# A nanobody against bacterial ribosomal protein bL21

The target, large ribosomal subunit protein bL21: MPYAIFRSGGKQFRAEPGKTLRIPSLQGEAGTTVEFSDVLLGSDGDNVRLGVPTLSGAKVTGEIVKHGLGDKIVVFKFKRRKNYARKQGHRQGYTEVRIKDITLG

The starting nanobody: QLQLVESGGGLVQAGGSLRLSCTASGSPLYQGWFRQGPGKEREFVAVIEVSSGMTYYVDSVKGRFTISRDNAKNTLYLQMNSLKSEDTAVYYCAAAADSGKELRYWGKGTRVTVSS

Computed backbone of the complex, before any changes:
Amino acid sequence: MPYAIFRSGGKQFRAEPGKTLRIPSLQGEAGTTVEFSDVLLGSDGDNVRLGVPTLSGAKVTGEIVKHGLGDKIVVFKFKRRKNYARKQGHRQGYTEVRIKDITLG
Amino acid sequence: QLQLVESGGGLVQAGGSLRLSCTASGSPLYQGWFRQGPGKEREFVAVIEVSSGMTYYVDSVKGRFTISRDNAKNTLYLQMNSLKSEDTAVYYCAAAADSGKELRYWGKGTRVTVSS
Repeated sequence: MPYAIFRSGGKQFRAEPGKTLRIPSLQGEAGTTVEFSDVLLGSDGDNVRLGVPTLSGAKVTGEIVKHGLGDKIVVFKFKRRKNYARKQGHRQGYTEVRIKDITLG
Repeated sequence: QLQLVESGGGLVQAGGSLRLSCTASGSPLYQGWFRQGPGKEREFVAVIEVSSGMTYYVDSVKGRFTISRDNAKNTLYLQMNSLKSEDTAVYYCAAAADSGKELRYWGKGTRVTVSS
């Protein structure tokens, strides 16, 4: 099964054709095609090719499925107010992308 | 033609450490570690460019695993710290011997089992 490791939003993701990923928010409506060129390595199923640091000419193509908010992330902030630490809830936005194609160059 | 022989696998408790070795018989330009967990596909762990010493890692092992080489011994290492049960896998050494950066050479693997 072909795959690629790409970086988006400072994080790495494993792309496989036909699968979906939740990645840091992107711009675009559902149905929009997106491309990721920060490909760190890729496989055509049998052979693995390295990027050092990235594979020139490689790209991962996908389609935006939807946008949303991820699981709540509790950020502890200590404030000198009423003698207690306060929890601050935070949800990070994501874009769900269906992987369409992987081109390794 | 390169031959790669891994060693250093074993059973270790979660939170423990283990160092894998991979001795090459030729002159690789790039070497790396991959792993295959039970019922999973083989996944990238870490890679080093032999000439520069430049490295990079899959996110899940950053800060816990260190790839390195002893160039005089032509030996690649993977120092694995803070091991977790999900690190259980057969670990494979891989190498590229040309500028195309294709990993054509693979060892037979060494098994790492992390128990809780």

The site centers on the target's strand from Val48 to Leu50 and the flanking loop residues Asn47, Gly51, Val52 and Pro53. The binder's Lys101 and Leu103 form backbone hydrogen bonds with this strand, while its Tyr30, Phe34, Val47 and Trp106 gather around the strand's hydrophobic side chains. Elsewhere, the target's Gln12 and Arg14 offer polar contacts.

Residues are numbered sequentially along each chain, without an antibody numbering scheme. Every structure and outcome here is a computed prediction, with no laboratory measurement behind it. Each variant is made from the incumbent, the best design so far, and every swap is in the binder.

## The target strand and its flanking loops

The first variant has isoleucine in place of Tyr56, which rests on the target's Val52, and serine in place of Gly100, which grazes the target's Arg49. The predicted grip tightens, and this becomes the incumbent. Ile56 reaches the target's Pro53 as well as Val52, Ser100 stays peripheral, and the binder's Lys101 gains a hydrogen bond to the backbone of target Gly51. Isoleucine may fit this nonpolar loop better, although either swap could be responsible.

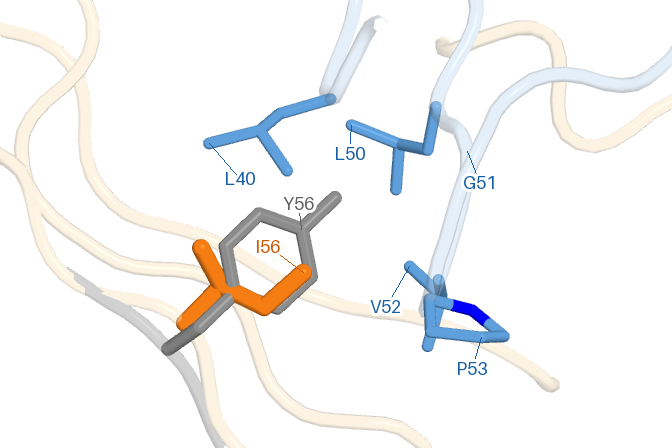
Isoleucine in place of Tyr56 near target Leu40 and Leu50 to Pro53, with the old side chain gray, the new one orange and the target's residues blue. Only one of the repeated predictions is pictured each time, with dashes for its possible hydrogen bonds; the text counts only contacts that most of the models share.

Next come valine in place of Tyr30, which lies against the target's Leu50 and Val52, and histidine in place of Glu102, which hydrogen-bonds to the target's Asn47. With these applied, predicted binding falls sharply. No reliable bound arrangement emerges, so contacts cannot show which swap is responsible.

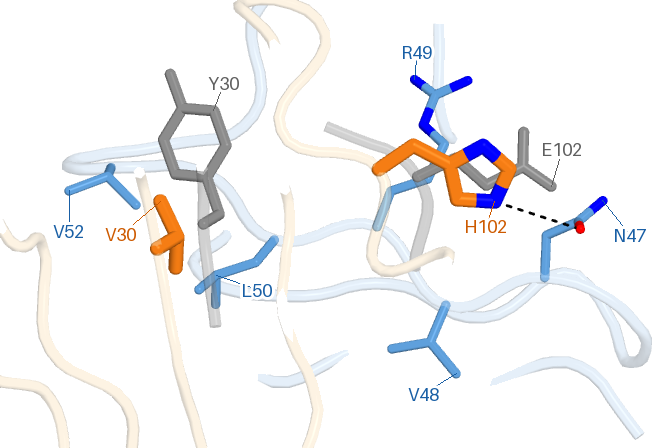
Valine in place of Tyr30 and histidine in place of Glu102, near target Asn47 to Leu50 and Val52.

Valine in place of Tyr30 now accompanies proline in place of Leu103, which nestles against the target's Val48 and Leu50. The pair is predicted to impair binding severely, and the binder's placement is uncertain. Proline lacks an amide hydrogen and could disrupt backbone pairing with target Val48, though the valine may also contribute.

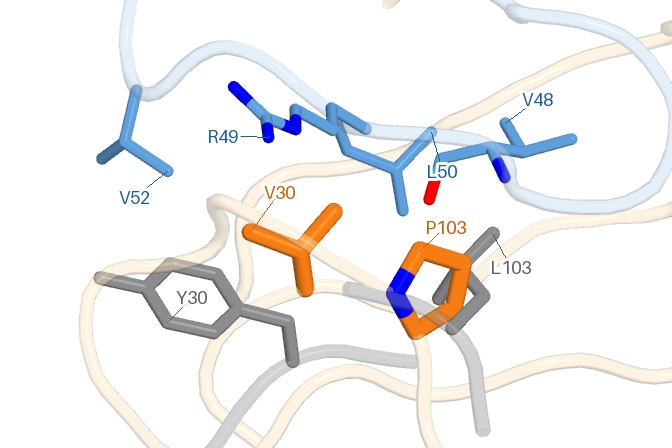
Valine in place of Tyr30 and proline in place of Leu103, near target Val48 to Leu50 and Val52.

Another variant has aspartate in place of Glu49, which skims the target's Val52, and tyrosine in place of Leu103 on the strand. In a word, the prediction is worse, and by a wide margin. Tyr103 keeps the backbone pairing but stops packing against target Val48. Although the binder's Phe44 and Glu102 gain contacts, its Tyr30 leaves target Leu50 and its Lys101 loses hydrogen bonds to the backbone of target Gly51 and Val52. The larger ring may unsettle its neighbors.

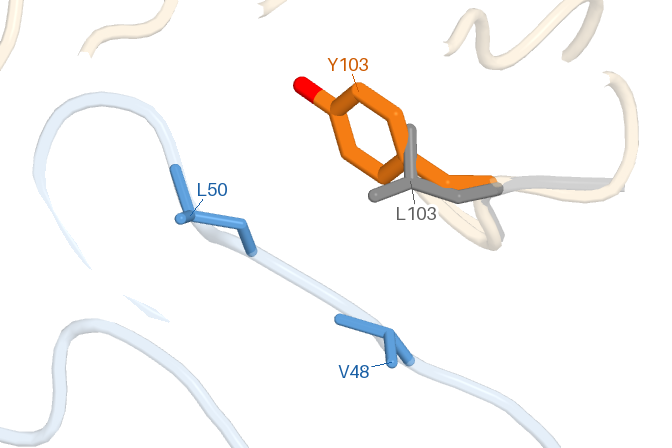
Tyrosine in place of Leu103, beside target Val48 and Leu50.

Isoleucine in place of Lys101, which lies along target Leu50 and bonds to the following loop, comes with tryptophan in place of the strand-packing Leu103. The incumbent is expected to remain much the better binder. The variant finds no convincing position, perhaps because isoleucine cannot make lysine's side-chain hydrogen bonds or because tryptophan crowds the strand.

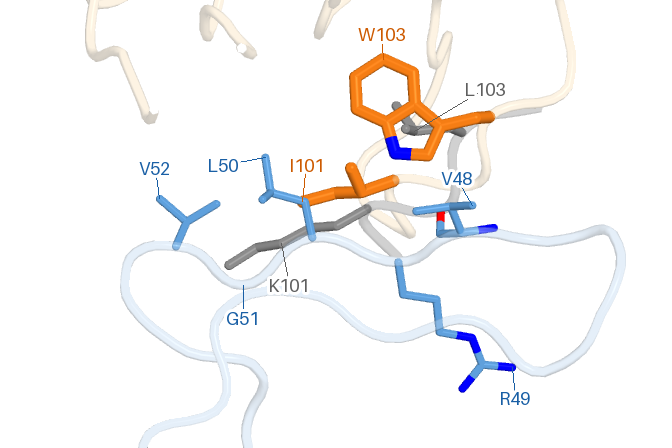
Isoleucine in place of Lys101 and tryptophan in place of Leu103, along target Val48 to Val52.

Now take arginine in place of Glu49, at the edge of target Val52, and valine in place of Lys101, which bonds to that same loop. The modelled grip loosens greatly, leaving no dependable structure. Losing lysine's reach and amino group is a plausible cause, as is reversing the charge at binder position 49.

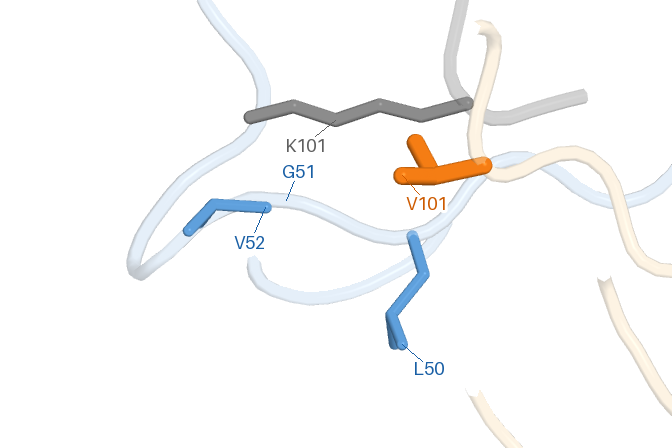
Valine in place of Lys101, beside target Leu50, Gly51 and Val52.

Aspartate in place of Glu49, again bordering target Val52, is paired with isoleucine in place of Val50, which has no consistent target contact. With both applied, predicted binding goes up, and both enter the incumbent. Asp49 still only skims the target and Ile50 makes no lasting contact, so the contacts do not explain the gain.

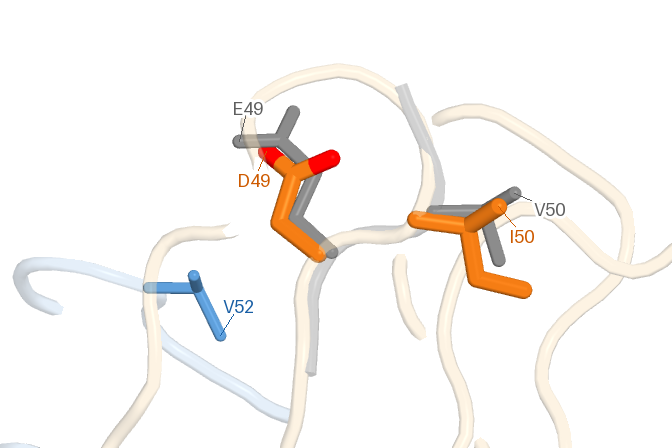
Aspartate in place of Glu49 and isoleucine in place of Val50, with target Val52.

The next variant has threonine in place of Ser100, which brushes target Arg49, and aspartate in place of Leu103, which covers target Val48 and Leu50. The prediction is that this badly impairs binding. No trustworthy complex results, and the cost of burying a charge against hydrophobic side chains is a likely contributor.

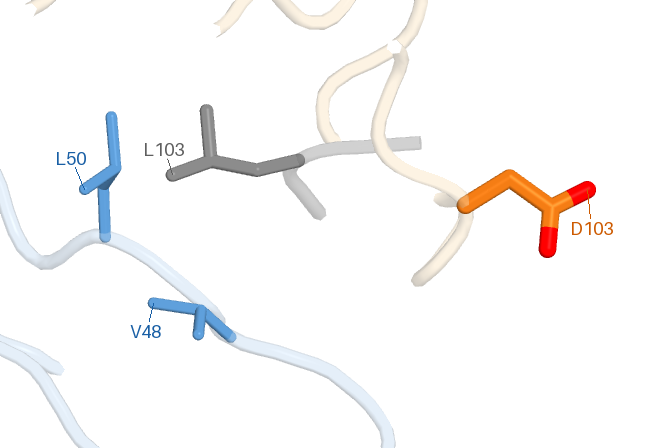
Aspartate in place of Leu103 beside target Val48 and Leu50, with the variant laid onto the earlier design's pose.

Phenylalanine in place of Asp49, on the fringe of target Val52, joins serine in place of the loop-bonding Lys101. The computed verdict, in short, is far worse. The binding geometry is unresolved, but serine may be too short to reach the loop, and phenylalanine may need more room than is available.

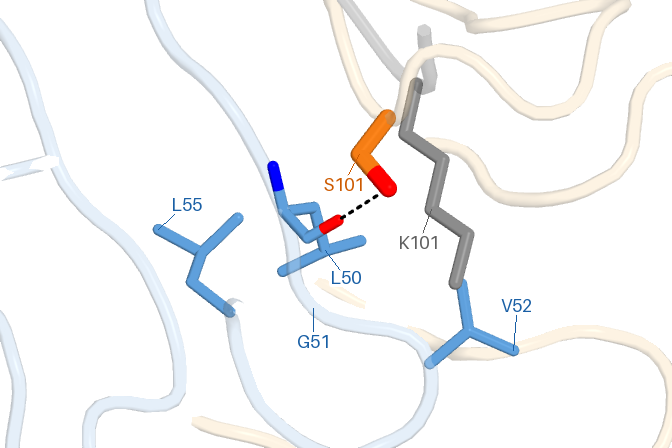
Serine in place of Lys101, near target Leu50, Gly51, Val52 and Leu55.

## The hydrophobic face at target Val48, Leu50 and Val52

Asparagine in place of Tyr30 and isoleucine in place of Leu103 both alter side chains resting on target Leu50. The incumbent remains the better predicted binder by far. Ile103 retains leucine's partners, but Asn30 hardly reaches the target, and the binder's Lys101 loses its loop hydrogen bonds even as its Asp49 closes on target Val52. Reduced packing at position 30 or isoleucine's branching near the backbone could be responsible.

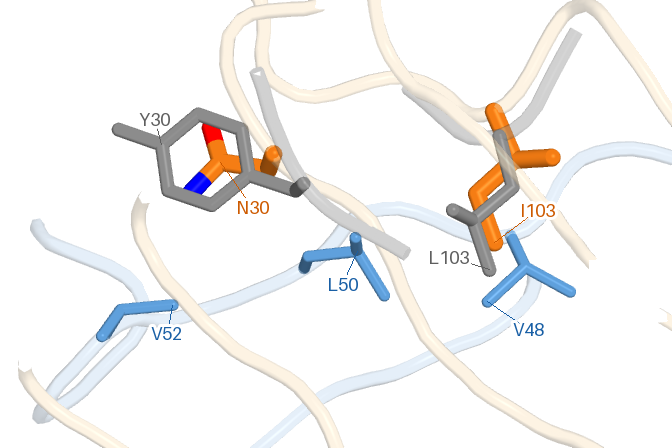
Asparagine in place of Tyr30 and isoleucine in place of Leu103, near target Val48, Leu50 and Val52.

Aspartate in place of Ile56, which contacts target Val52 and Pro53, comes with methionine in place of Leu103 on the strand. The predicted grip loosens markedly. Met103 preserves the strand contacts, while Asp56 trades loop packing for a salt bridge with target Arg7. The binder's Val47 now meets target Val52, and its Lys62 sits near the like-charged Arg7. Lost packing and repulsion may outweigh the salt bridge, though methionine could share the blame.

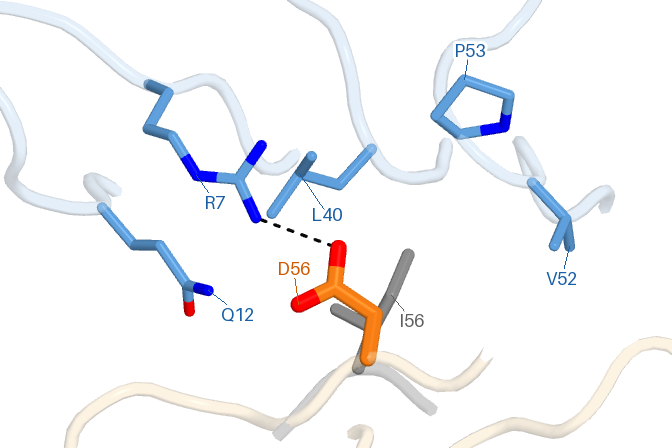
Aspartate in place of Ile56, with target Arg7, Gln12, Leu40, Val52 and Pro53.

Phenylalanine in place of Tyr30 removes just the hydroxyl from a ring touching target Leu50. With this swap, predicted binding stays about flat, and the incumbent keeps tyrosine. Phe30 makes only glancing contact, suggesting that neither the hydroxyl nor close packing here is essential.

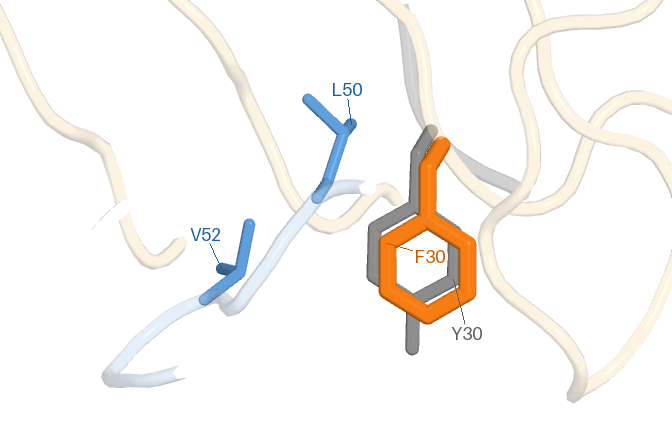
Phenylalanine in place of Tyr30, beside target Leu50 and Val52.

Tyrosine in place of Leu103, the partner of target Val48 and Leu50, now appears alone. It is predicted to impair binding greatly. Backbone pairing survives, but packing against Val48 disappears, as do the loop hydrogen bonds of the binder's Lys101. New contacts from the binder's Phe44 and Asp49 do not compensate. This swap alone is enough to do the damage, probably because the ring fits poorly in leucine's space.

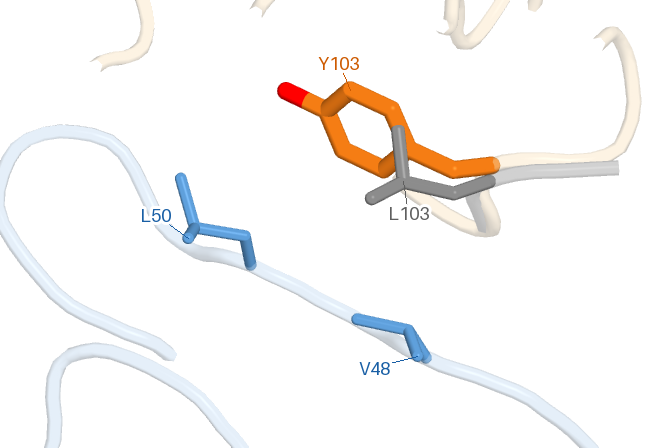
Tyrosine in place of Leu103, with target Val48 and Leu50.

Leucine in place of Tyr30 is combined with asparagine in place of Lys101, and both old residues lean on target Leu50. Summed up briefly, the prediction is much worse. The binder cannot be placed with confidence, so the loss of the aromatic ring and of lysine's reach both remain possible causes.

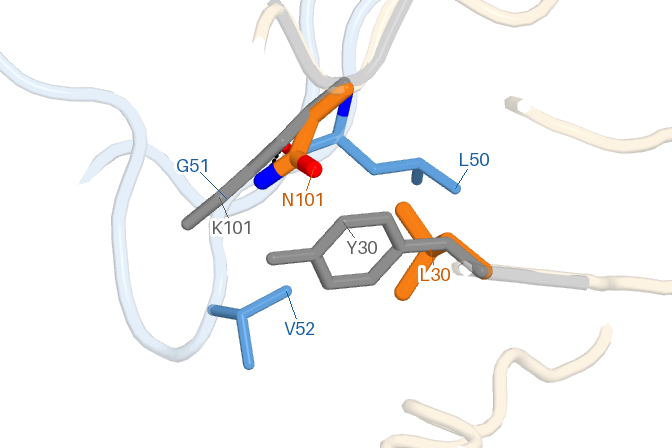
Leucine in place of Tyr30 and asparagine in place of Lys101, near target Leu50, Gly51 and Val52.

## Along the target from Asn47 to Pro53

Glutamate in place of Asp49, which grazes target Val52, accompanies lysine in place of Glu102, which hydrogen-bonds to target Asn47. The incumbent is expected to stay the better binder. Glu49 settles against Val52 and Lys102 lies against target Asn47 and Arg49, but the Asn47 hydrogen bond is gone, along with the bond from binder Lys101 to target Gly51. Placing lysine near arginine may be unfavorable, or restoring Glu49 may undo an earlier gain.

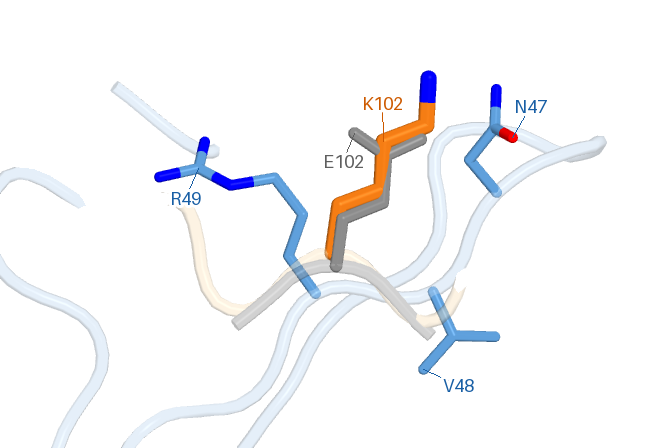
Lysine in place of Glu102, beside target Asn47, Val48 and Arg49.

Isoleucine in place of Glu102 changes only that partner of target Asn47. The computed grip tightens, and Ile102 joins the incumbent. It gives up the hydrogen bond but packs against both Asn47 and Arg49 of the target. An exposed hydrogen bond is often worth little, whereas isoleucine favors a strand conformation and may cover the nonpolar stem of the arginine.

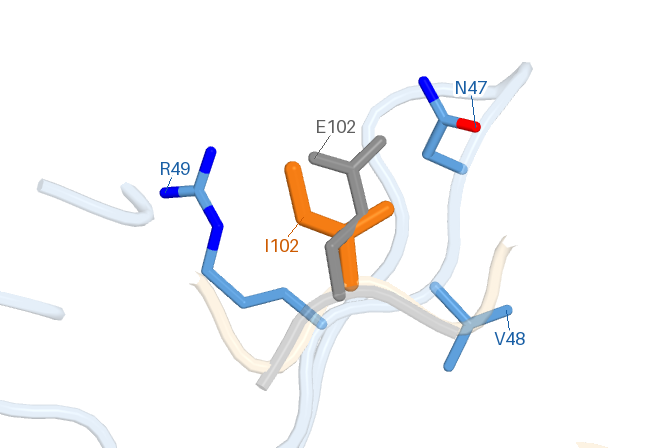
Isoleucine in place of Glu102, beside target Asn47, Val48 and Arg49.

Leucine in place of Ile56 reshapes a side chain that now rests on target Pro53. With it applied, expected binding stays roughly level, so isoleucine remains. Leu56 contacts target Leu40 instead, apparently exchanging one hydrophobic contact for a comparable one.

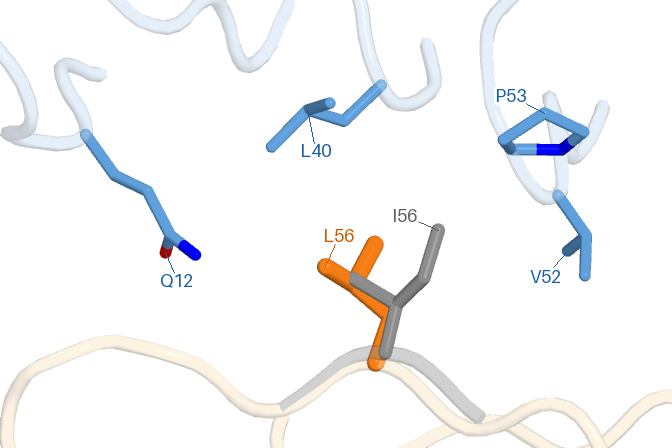
Leucine in place of Ile56, near target Gln12, Leu40, Val52 and Pro53.

Leucine in place of Met54, which covers target Val52 and Pro53, is paired with lysine in place of the strand-packing Leu103. Together they are predicted to impair binding heavily, and no clear docking emerges. A charge on the hydrophobic face is the likelier cause, although the swap at 54 is not tested separately.

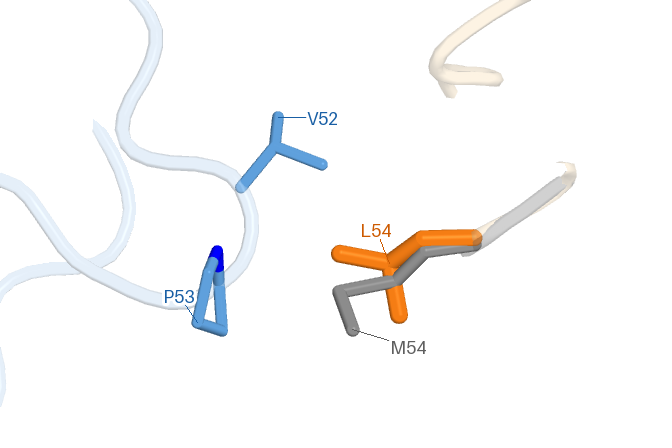
Leucine in place of Met54 near target Val52 and Pro53, with the variant laid onto the earlier design's pose.

Leucine in place of Ile102, which touches target Asn47 and Arg49, comes with isoleucine in place of Leu103, which touches target Val48 and Leu50. In a word, predicted binding is worse, and greatly so. Leu102 loses Arg49, while Ile103 keeps the strand contacts. The binder's Tyr30 gains packing on target Leu50 and Val52, but its Lys101 loses the bond to target Gly51. Since composition is unchanged, where each side chain branches probably matters.

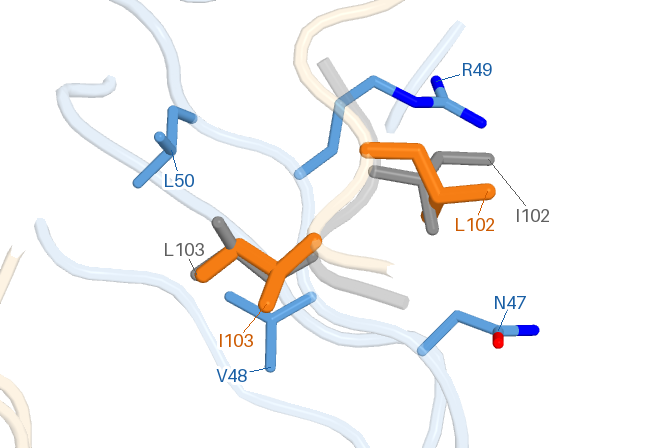
Leucine in place of Ile102 and isoleucine in place of Leu103, along target Asn47 to Leu50.

## The whole interface

The best design carries Asp49, Ile50, Ile56, Ser100 and Ile102. It is predicted to bind far better than the starting nanobody, with a confidently modelled interface.

Its sequence: QLQLVESGGGLVQAGGSLRLSCTASGSPLYQGWFRQGPGKEREFVAVIDISSGMTIYVDSVKGRFTISRDNAKNTLYLQMNSLKSEDTAVYYCAAAADSSKILRYWGKGTRVTVSS

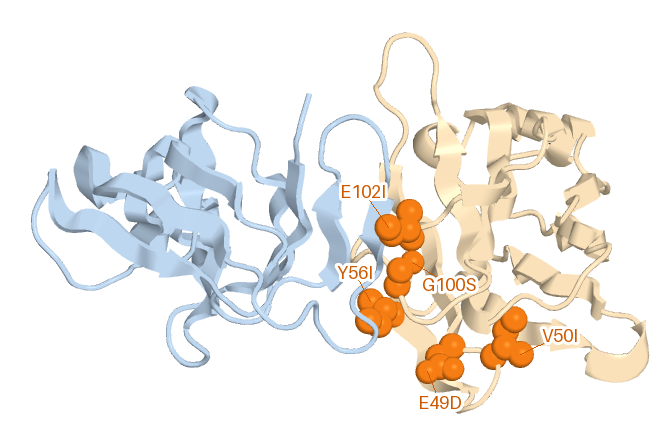
The final complex, with the target pale blue, the binder pale orange and the side chains that differ from the start as orange spheres.

The predictions favor a binder whose residues 101 to 103 pair with the target's strand. Lysine at 101 adds hydrogen bonds to the backbone of target Gly51 and Val52, isoleucine at 102 covers target Asn47 and Arg49, and leucine at 103 fits against target Val48 and Leu50. Every variant replacing Lys101 or Leu103 is predicted to bind far worse, although only tyrosine at 103 is tested alone.

Around this core, the favored binder keeps hydrophobic side chains: Phe34 and Trp106 on target Val48, Phe44 on target Leu41, Val47 on target Leu50, and Met54 and Ile56 at target Pro53. Leucine serves about equally at binder position 56, as does phenylalanine for tyrosine at 30. The binder's Asp49 and Ile50 are favored as a pair, for reasons the contacts leave open. Its Tyr57 and Asp59 hydrogen-bond to target Gln12, and its Glu41 forms a salt bridge with target Arg14, though no variant probes these polar contacts.

With the caution that most of the evidence comes from paired swaps, the predictions argue against charge, proline, aromatic bulk or altered branching at binder position 103, replacing the lysine at 101, aspartate at 56, and giving up the aromatic ring at 30.